# Mutational analysis of a nanobody against a DUF6916 domain-containing protein

Target, a DUF6916 domain-containing protein from Pseudomonadota: MLQQVHSRHFQPLLGQTGSLTLPDGSRLPVRFETLEETPRAKLPNIERMPFSVELNSLESTPFVDGLCELEVPELGKIEGVFVSRMPPMGRDPALGYFYIAFN

Starting nanobody: QWQLVESGGGLVQAGGSLRLSCTASGFTYRIAAMGWYRQTAGNEREWVALIIGGYFKLYADSVKGRFTISRDNAKNTVYLQMNSLKPEDTAVYYCTATELDRRGYGKRYWGQGTPVTVSS

A model of the two together, with the target as the first chain:
């Protein structure tokens, strides 16, 4: 369940490699770069502290946006995770840079 | 046929404010995210802000604290409140929307752009 996912589940992944399962079932190797809690995104009726995860691909990819799966410690596979691509912003333009938001 | 219609651009003095809006219509599937990019002559489009699911807001460092994105999900309309504007914010501002298809792939769509000029 996505609403049971908290920032602490990503803490062990920071600086580590993993893979995104893309909507077509293929896997994209990634590294988890940052984890940021965003208390200003909190809504009154939402118990979870909102957070975002930044990750970058380890290879070139045409993937832009979509619902993906990934493995996190403790919870295992989580599905239906919306992943959104951002510009390189001065980083290697051959790689993909992505954000995931949990609110 | 899908549309993204921007409005609210114009000329403003430095230190001033503008509010941009963009309404999405004619899409077949859910709009999972909406946002704003901007472009100056001779440069690539620069990301400004993104709102995911109507709640989660992300901003480029250059606009944090000055710009606020929001979305009215019932109207499929995204807003960009731009405060404390600087001449460096002069650009054409493009609305973007991501439509999720049945397979879970996102397709990113772009509006026609609305010019913003900030005079010193």
């Amino acid at each position: 369940m996505l609403q049971q996912v908290h920032s602490r589940h990503f803490q062990p992944l920071l600086g580590q490699t993993g893979s995104l399962t893309l909507p077509d079932g293929s896997r994209l190797p990634v590294r988890f770069e940052t984890l940021e809690e965003t208390p200003r995104a909190k809504l009154p009726n939402i118990e979870r502290m909102p957070f975002s995860v930044e990750l970058n691909s380890l290879e070139s990819t045409p993937f832009v946006d979509g619902l993906c799966e990934l493995e996190v410690p403790e919870l295992g596979k989580i599905e239906g995770v919306f992943v959104s691509r951002m510009p390189p912003m001065g980083r290697d333009p051959a790689l993909g840079y992505f954000y995931i938001a949990f609110n | 046929q899908w549309q993204l219609v921007e409005s609210g651009g114009g000329l403003v003095q430095a230190g001033g404010s503008l509010r941009l809006s963009c309404t999405a219509s004619g899409f077949t599937y859910r709009i999972a995210a909406m946002g704003w990019y901007r472009q100056t002559a001779g440069n690539e489009r620069e990301w400004v802000a993104l709102i995911i699911g109507g709640y989660f807001k992300l901003y480029a460092d250059s606009v944090k604290g000055r710009f606020t994105i929001s979305r009215d999900n019932a109207k499929n309309t995204v807003y960009l409140q731009m405060n404390s504007l600087k001449p460096e914010d002069t650009a054409v501002y493009y609305c973007t929307a991501t439509e999720l298809d049945r397979r879970g792939y996102g397709k990113r769509y772009w509006g026609q752009g609305t010019p913003v000029t900030v005079s010193s």

The site spans several target strands and neighbouring loops. The nanobody's CDR2 lies against the surface around target Ala41, Ser52 and Tyr99, while CDR3 follows the strand from Asp65 to Leu67. All three CDRs touch target Phe82, and framework Trp47 covers target Met86 and Pro87. Numbering is sequential along each chain and follows no antibody scheme.

All structures and outcomes are computational predictions, untested by experiment. Each trial mutates the reference, the best design so far, and is compared with it.

## Trial 1: L58P/T98N

L58P/T98N is predicted to destabilize the complex. In the reference, binder Leu58 rests on target Tyr99, while Thr98 touches target Phe82 and hydrogen bonds to Asp65. Proline may distort the backbone and asparagine lacks threonine's methyl group, but the variant cannot be placed reliably enough to judge either explanation.

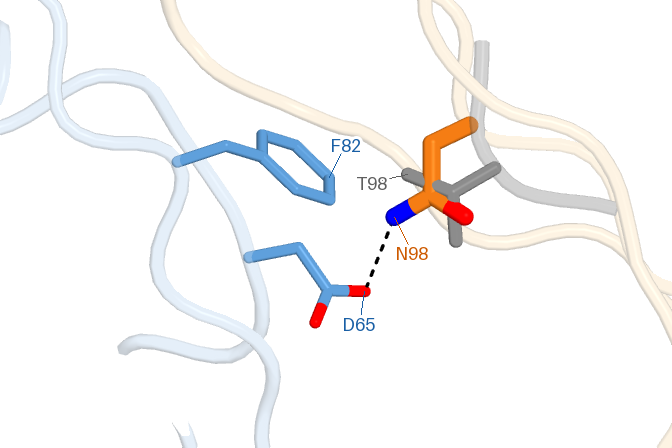
T98N beside target Asp65 and Phe82, with the old side chain gray, the new one orange and target residues blue. Only one of the repeated predictions is pictured each time, with dashes for its possible hydrogen bonds; the text goes by what most predictions agree on, which may be fewer bonds.

## Trial 2: L100M/G104Y

With L100M/G104Y, predicted binding is weaker. Binder Leu100 originally lies against target Gly66, Leu67 and Phe82, and Gly104 shares a backbone hydrogen bond with target Leu67. The variant's position is uncertain, and the effects of its mutations cannot be separated.

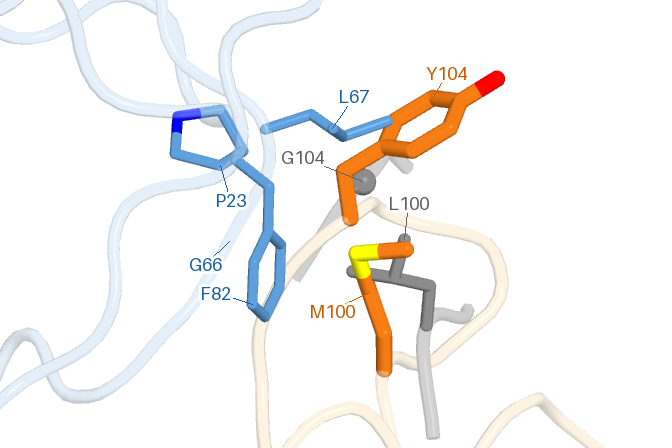
L100M/G104Y with target Pro23, Gly66, Leu67 and Phe82.

## Trial 3: F56K/R103S

The F56K/R103S variant is predicted to bind worse. Binder Phe56 occupies a broad patch including target Thr38, Pro50, Phe51 and Ala101, whereas Arg103 only grazes target Pro23. No dependable pose emerges, but exchanging a well-packed ring for a charged chain seems the likelier cause.

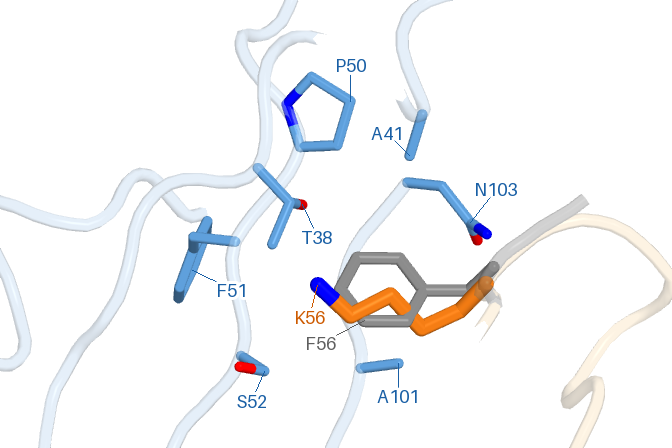
F56K overlaid on the reference pose, among target residues including Thr38, Pro50, Phe51 and Ala101.

## Trial 4: R108H

R108H weakens predicted binding. Binder Arg108 forms a salt bridge with target Asp65 and a hydrogen bond to the backbone of Arg85. Histidine, shorter and mostly neutral, probably cannot reproduce them, although its own contacts remain unresolved.

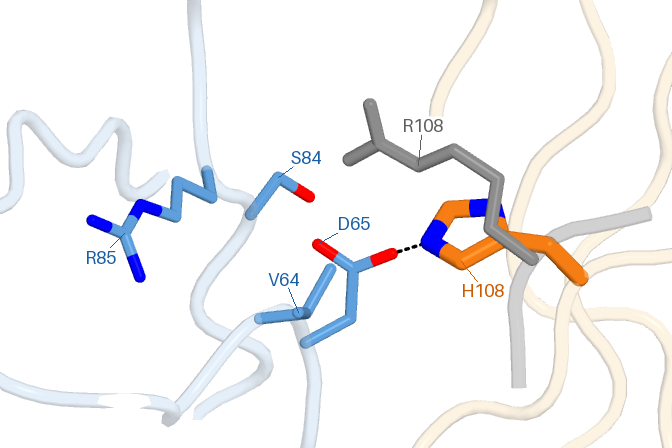
R108H with target Val64, Asp65, Ser84 and Arg85.

## Trial 5: Y105R/G106R

Y105R/G106R is predicted to destabilize the complex severely. In the reference, binder Tyr105 contacts target Pro23, Asp24 and Phe63, and Gly106 pairs with the backbone of target Asp65. Arginine in place of glycine may crowd this pairing, but the variant has no trustworthy pose, and either mutation could contribute.

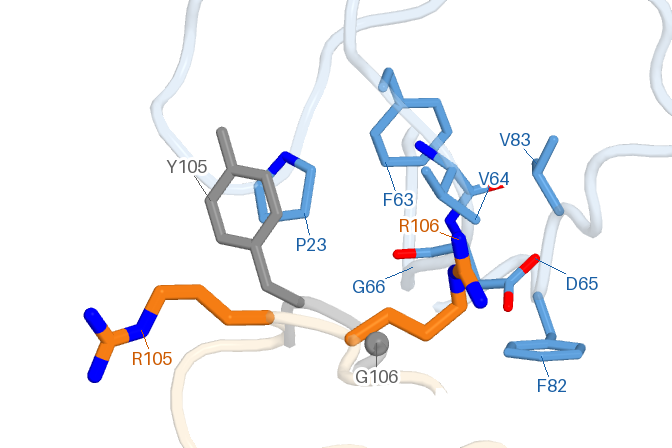
Y105R/G106R overlaid on the reference pose, near target Pro23, Phe63, Asp65 and Phe82.

## Trial 6: L100R

Predicted binding is far weaker with L100R. The new arrangement is uncertain, but the binder's leucine covers target Leu67 and Phe82, nonpolar side chains that would offer a buried charge little compensation for lost water. The starting design remains the reference.

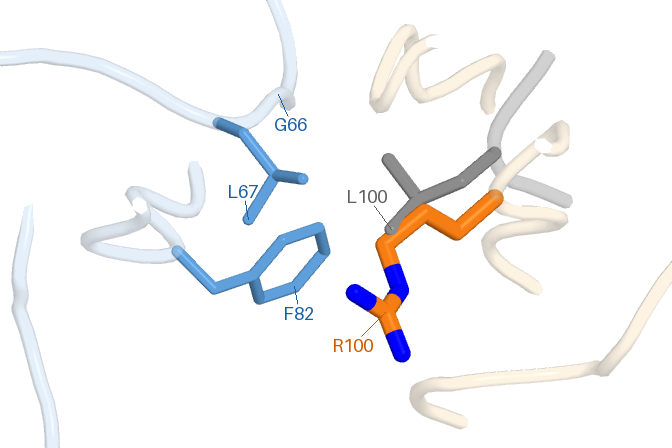
L100R with target Gly66, Leu67 and Phe82.

## Trial 7: K57P

K57P is predicted to stabilize the complex greatly. Binder Lys57 has no persistent target contact, whereas Pro57 rests against target Ala41. Elsewhere, binder Glu46, Trp47 and Arg108 gain contacts with target Met89, Tyr99 and Val64, respectively, while binder Leu50 and Leu100 lose those with target Met86 and Gly66. Proline restricts backbone rotation and may hold CDR2 in a shape that seats the whole nanobody better. This variant becomes the reference.

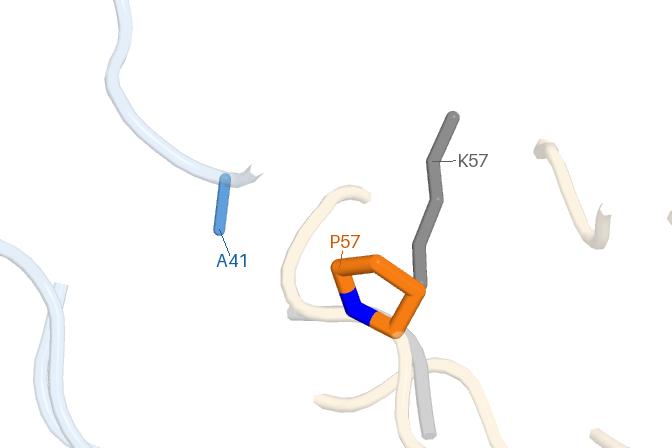
K57P beside target Ala41.

## Trial 8: A32D/G104A

A32D/G104A is predicted to bind far worse. Binder Ala104 keeps the backbone bond to target Leu67 and adds packing there, while Asp32, like the alanine before it, meets target Phe82. Binder Trp47 loses target Tyr99, and Leu50 regains target Met86. A carboxylate against an aromatic ring is the more plausible liability, though it is not tested alone.

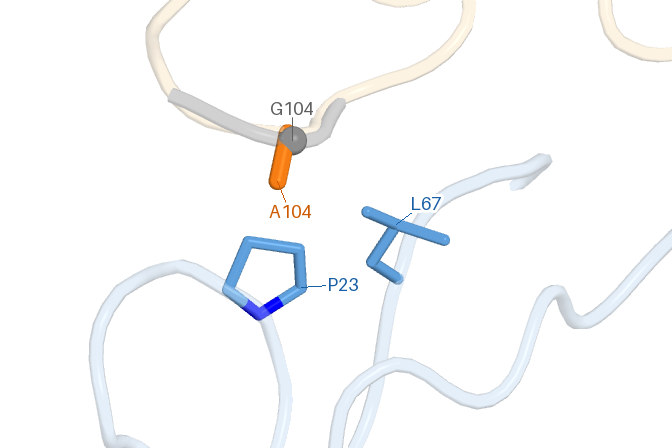
G104A with target Pro23 and Leu67.

## Trial 9: Y55N/L58F

Y55N/L58F strengthens predicted binding. Binder Tyr55 leans on target Leu43 and Asn103; asparagine keeps the Leu43 contact and hydrogen bonds to Asn103 and the Ala41 backbone. Binder Phe58 extends leucine's contact with target Tyr99 to Ser52 and Ala101. Either gain may offset the packing that binder Tyr37, Glu46 and Pro57 lose with target Pro87, Met89 and Ala41. Both mutations are carried forward.

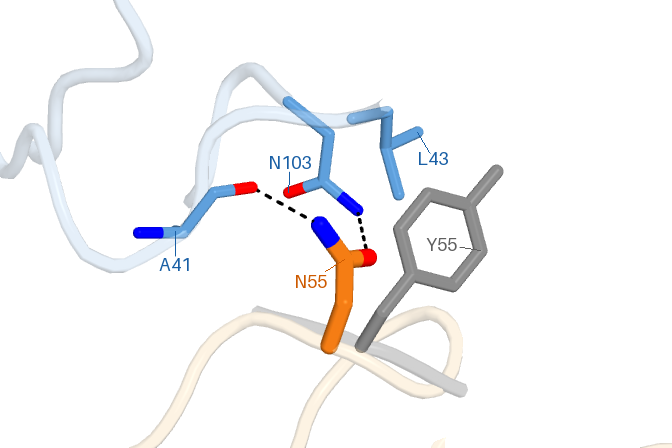
Y55N with target Ala41, Leu43 and Asn103.

## Trial 10: G104Y/Y105M

G104Y/Y105M leaves predicted binding about the same. Binder Tyr104 retains the backbone bond to target Leu67 and also packs against it. Binder Met105 keeps target Pro23 but gives up tyrosine's contacts with Phe63 and Asp24, including the hydrogen bonds. The changes may cancel or may both be minor, and the reference stands.

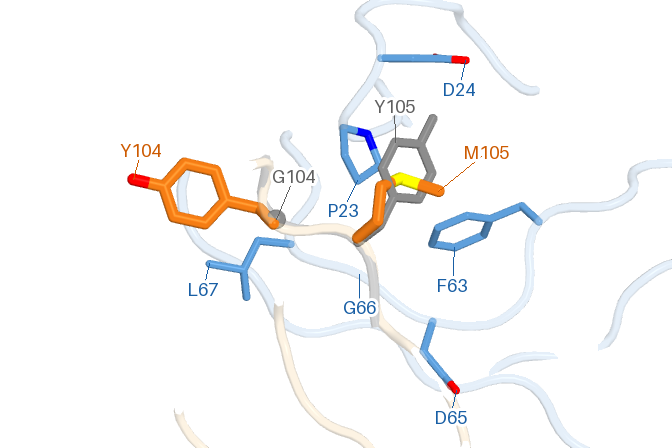
G104Y/Y105M near target Pro23, Asp24, Phe63 and Leu67.

## Trial 11: G54P/L100V

The G54P/L100V variant is predicted to bind better. Binder Pro54 reaches target Leu43, where glycine had no lasting contact, and Val100 preserves leucine's contacts with target Leu67 and Phe82. Binder Tyr105 loses its hydrogen bonds to target Asp24. Added packing and a stiffer CDR2 could explain the gain, as could the fit of the smaller valine. Both mutations enter the reference.

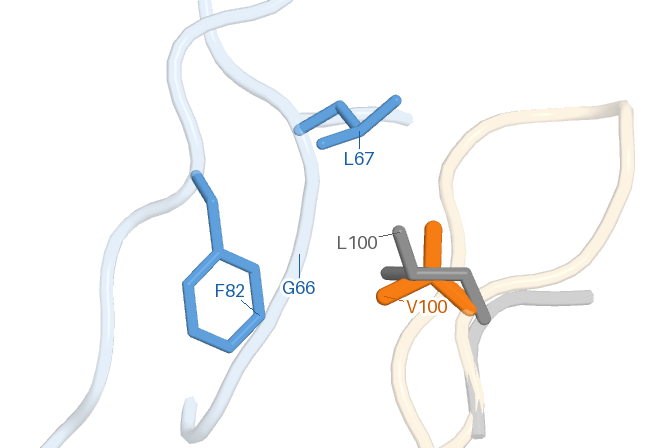
L100V with target Gly66, Leu67 and Phe82.

## Trial 12: R30Y/R108F

R30Y/R108F makes predicted binding much weaker. Binder position 30 loses only a marginal contact with target Leu67. Binder Phe108, however, merely brushes target Asp65, forfeiting arginine's salt bridge and its hydrogen bonds to Ser84 and the Arg85 backbone. Given R108H, this loss probably dominates, despite a restored bond from binder Tyr105 to target Asp24.

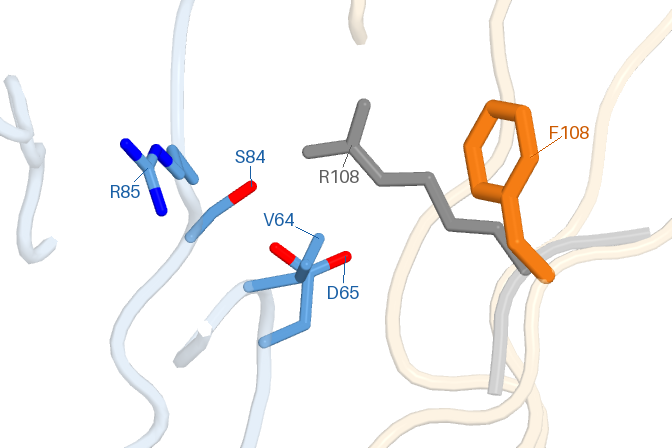
R108F with target Val64, Asp65, Ser84 and Arg85.

## Trial 13: Y105F

Predicted binding is essentially unchanged by Y105F. Both rings lie against target Pro23 and Asp24, so the binder's hydroxyl appears dispensable in this background. The reference keeps tyrosine.

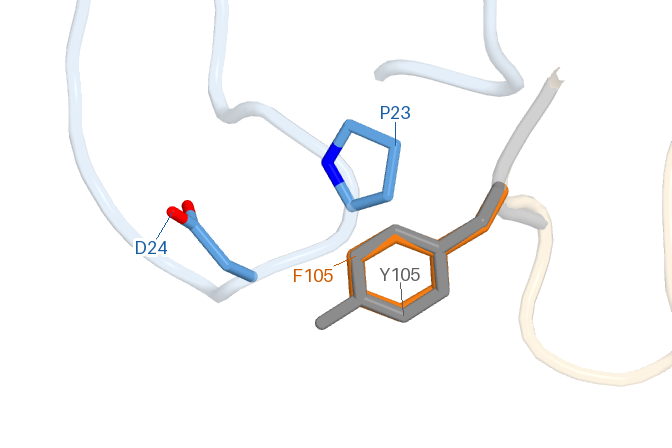
Y105F with target Pro23 and Asp24.

## Trial 14: N55D/F58I

N55D/F58I is predicted to destabilize the complex markedly. Binder Asp55 loses the hydrogen bonds to target Ala41 and Asn103, plausibly because it lacks asparagine's amide donor. Binder Ile58 keeps target Tyr99 but trades Ser52 and Ala101 for Met86, and binder Trp47 parts from target Met89. Either mutation could account for the decline.

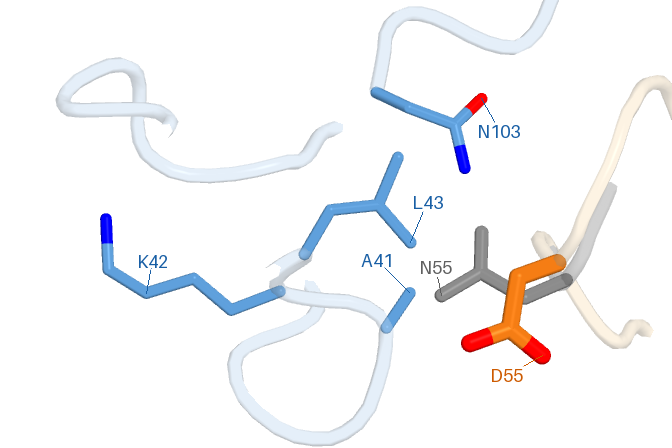
N55D with target Ala41, Lys42, Leu43 and Asn103.

## Trial 15: Y105I

Y105I is predicted to bind about as well as the reference, which is retained. Binder Ile105 only skims target Pro23 and Asp65, suggesting that tyrosine's packing against Pro23 and Asp24 contributes little.

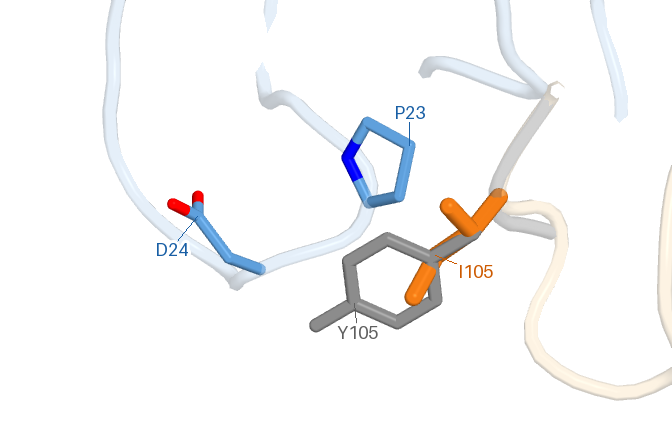
Y105I with target Pro23 and Asp24.

## Trial 16: R30L/G104L

R30L/G104L has no appreciable effect on predicted binding and is not adopted. Binder Leu30 loses arginine's faint contact with target Leu67. Binder Leu104 preserves the backbone bond and adds packing with target Pro23 and Leu67, while Tyr105 regains target Phe63 and a hydrogen bond to Asp24. The contacts do not explain why these additions bring no benefit.

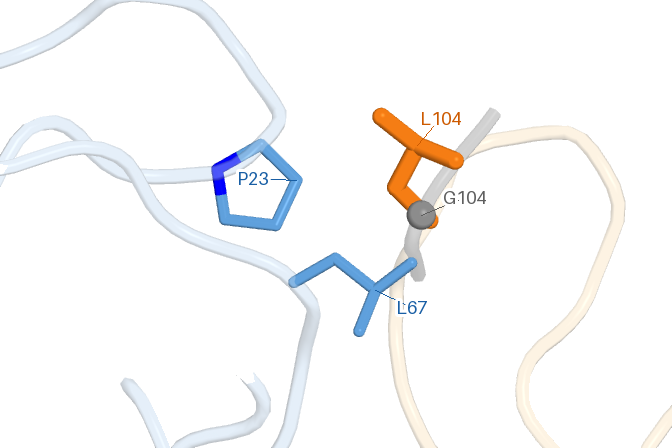
G104L with target Pro23 and Leu67.

## The final design: G54P/Y55N/K57P/L58F/L100V

The best design comes from trial 11. Its interface is modelled confidently, and it is predicted to bind far better than the start.

Final nanobody: QWQLVESGGGLVQAGGSLRLSCTASGFTYRIAAMGWYRQTAGNEREWVALIIGPNFPFYADSVKGRFTISRDNAKNTVYLQMNSLKPEDTAVYYCTATEVDRRGYGKRYWGQGTPVTVSS

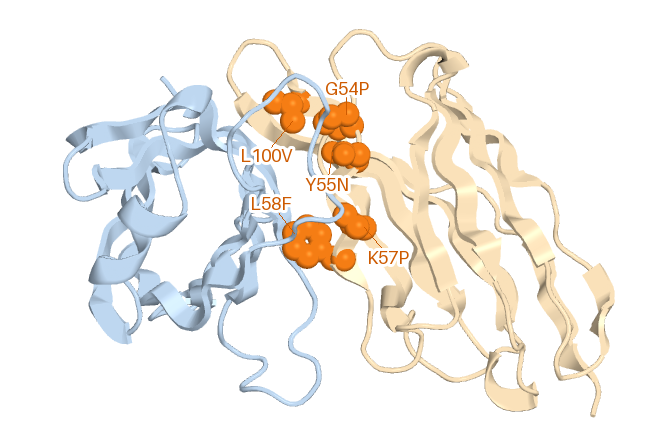
The final complex, with the target pale blue, the binder pale orange and side chains that differ from the start as orange spheres.

The predictions favor a conformationally restricted, closely packed CDR2. Binder Pro57 gives the only gain attributable to a single mutation. Around it, the preferred combination places Pro54 on target Leu43, a neutral amide at 55 beside target Ala41 and Asn103, and aromatic rings at 56 and 58 over target Ser52 and Ala101. Variants containing Asp55, Lys56, Pro58 or Ile58 fare worse, although each carries a second mutation.

In CDR3, the predictions favor arginine at 108 opposite target Asp65, an aliphatic residue such as valine at 100, and intact backbone pairing through positions 104 and 106, with glycine the safer choice at 106. Framework Tyr37 and Trp47, never varied here, cover the target loop around Pro87. Binder positions 104 and 105 accommodate several uncharged side chains without evident gain. The main changes to avoid are removing Arg108 and placing charge against target Phe82, from binder position 100 and probably also from position 32.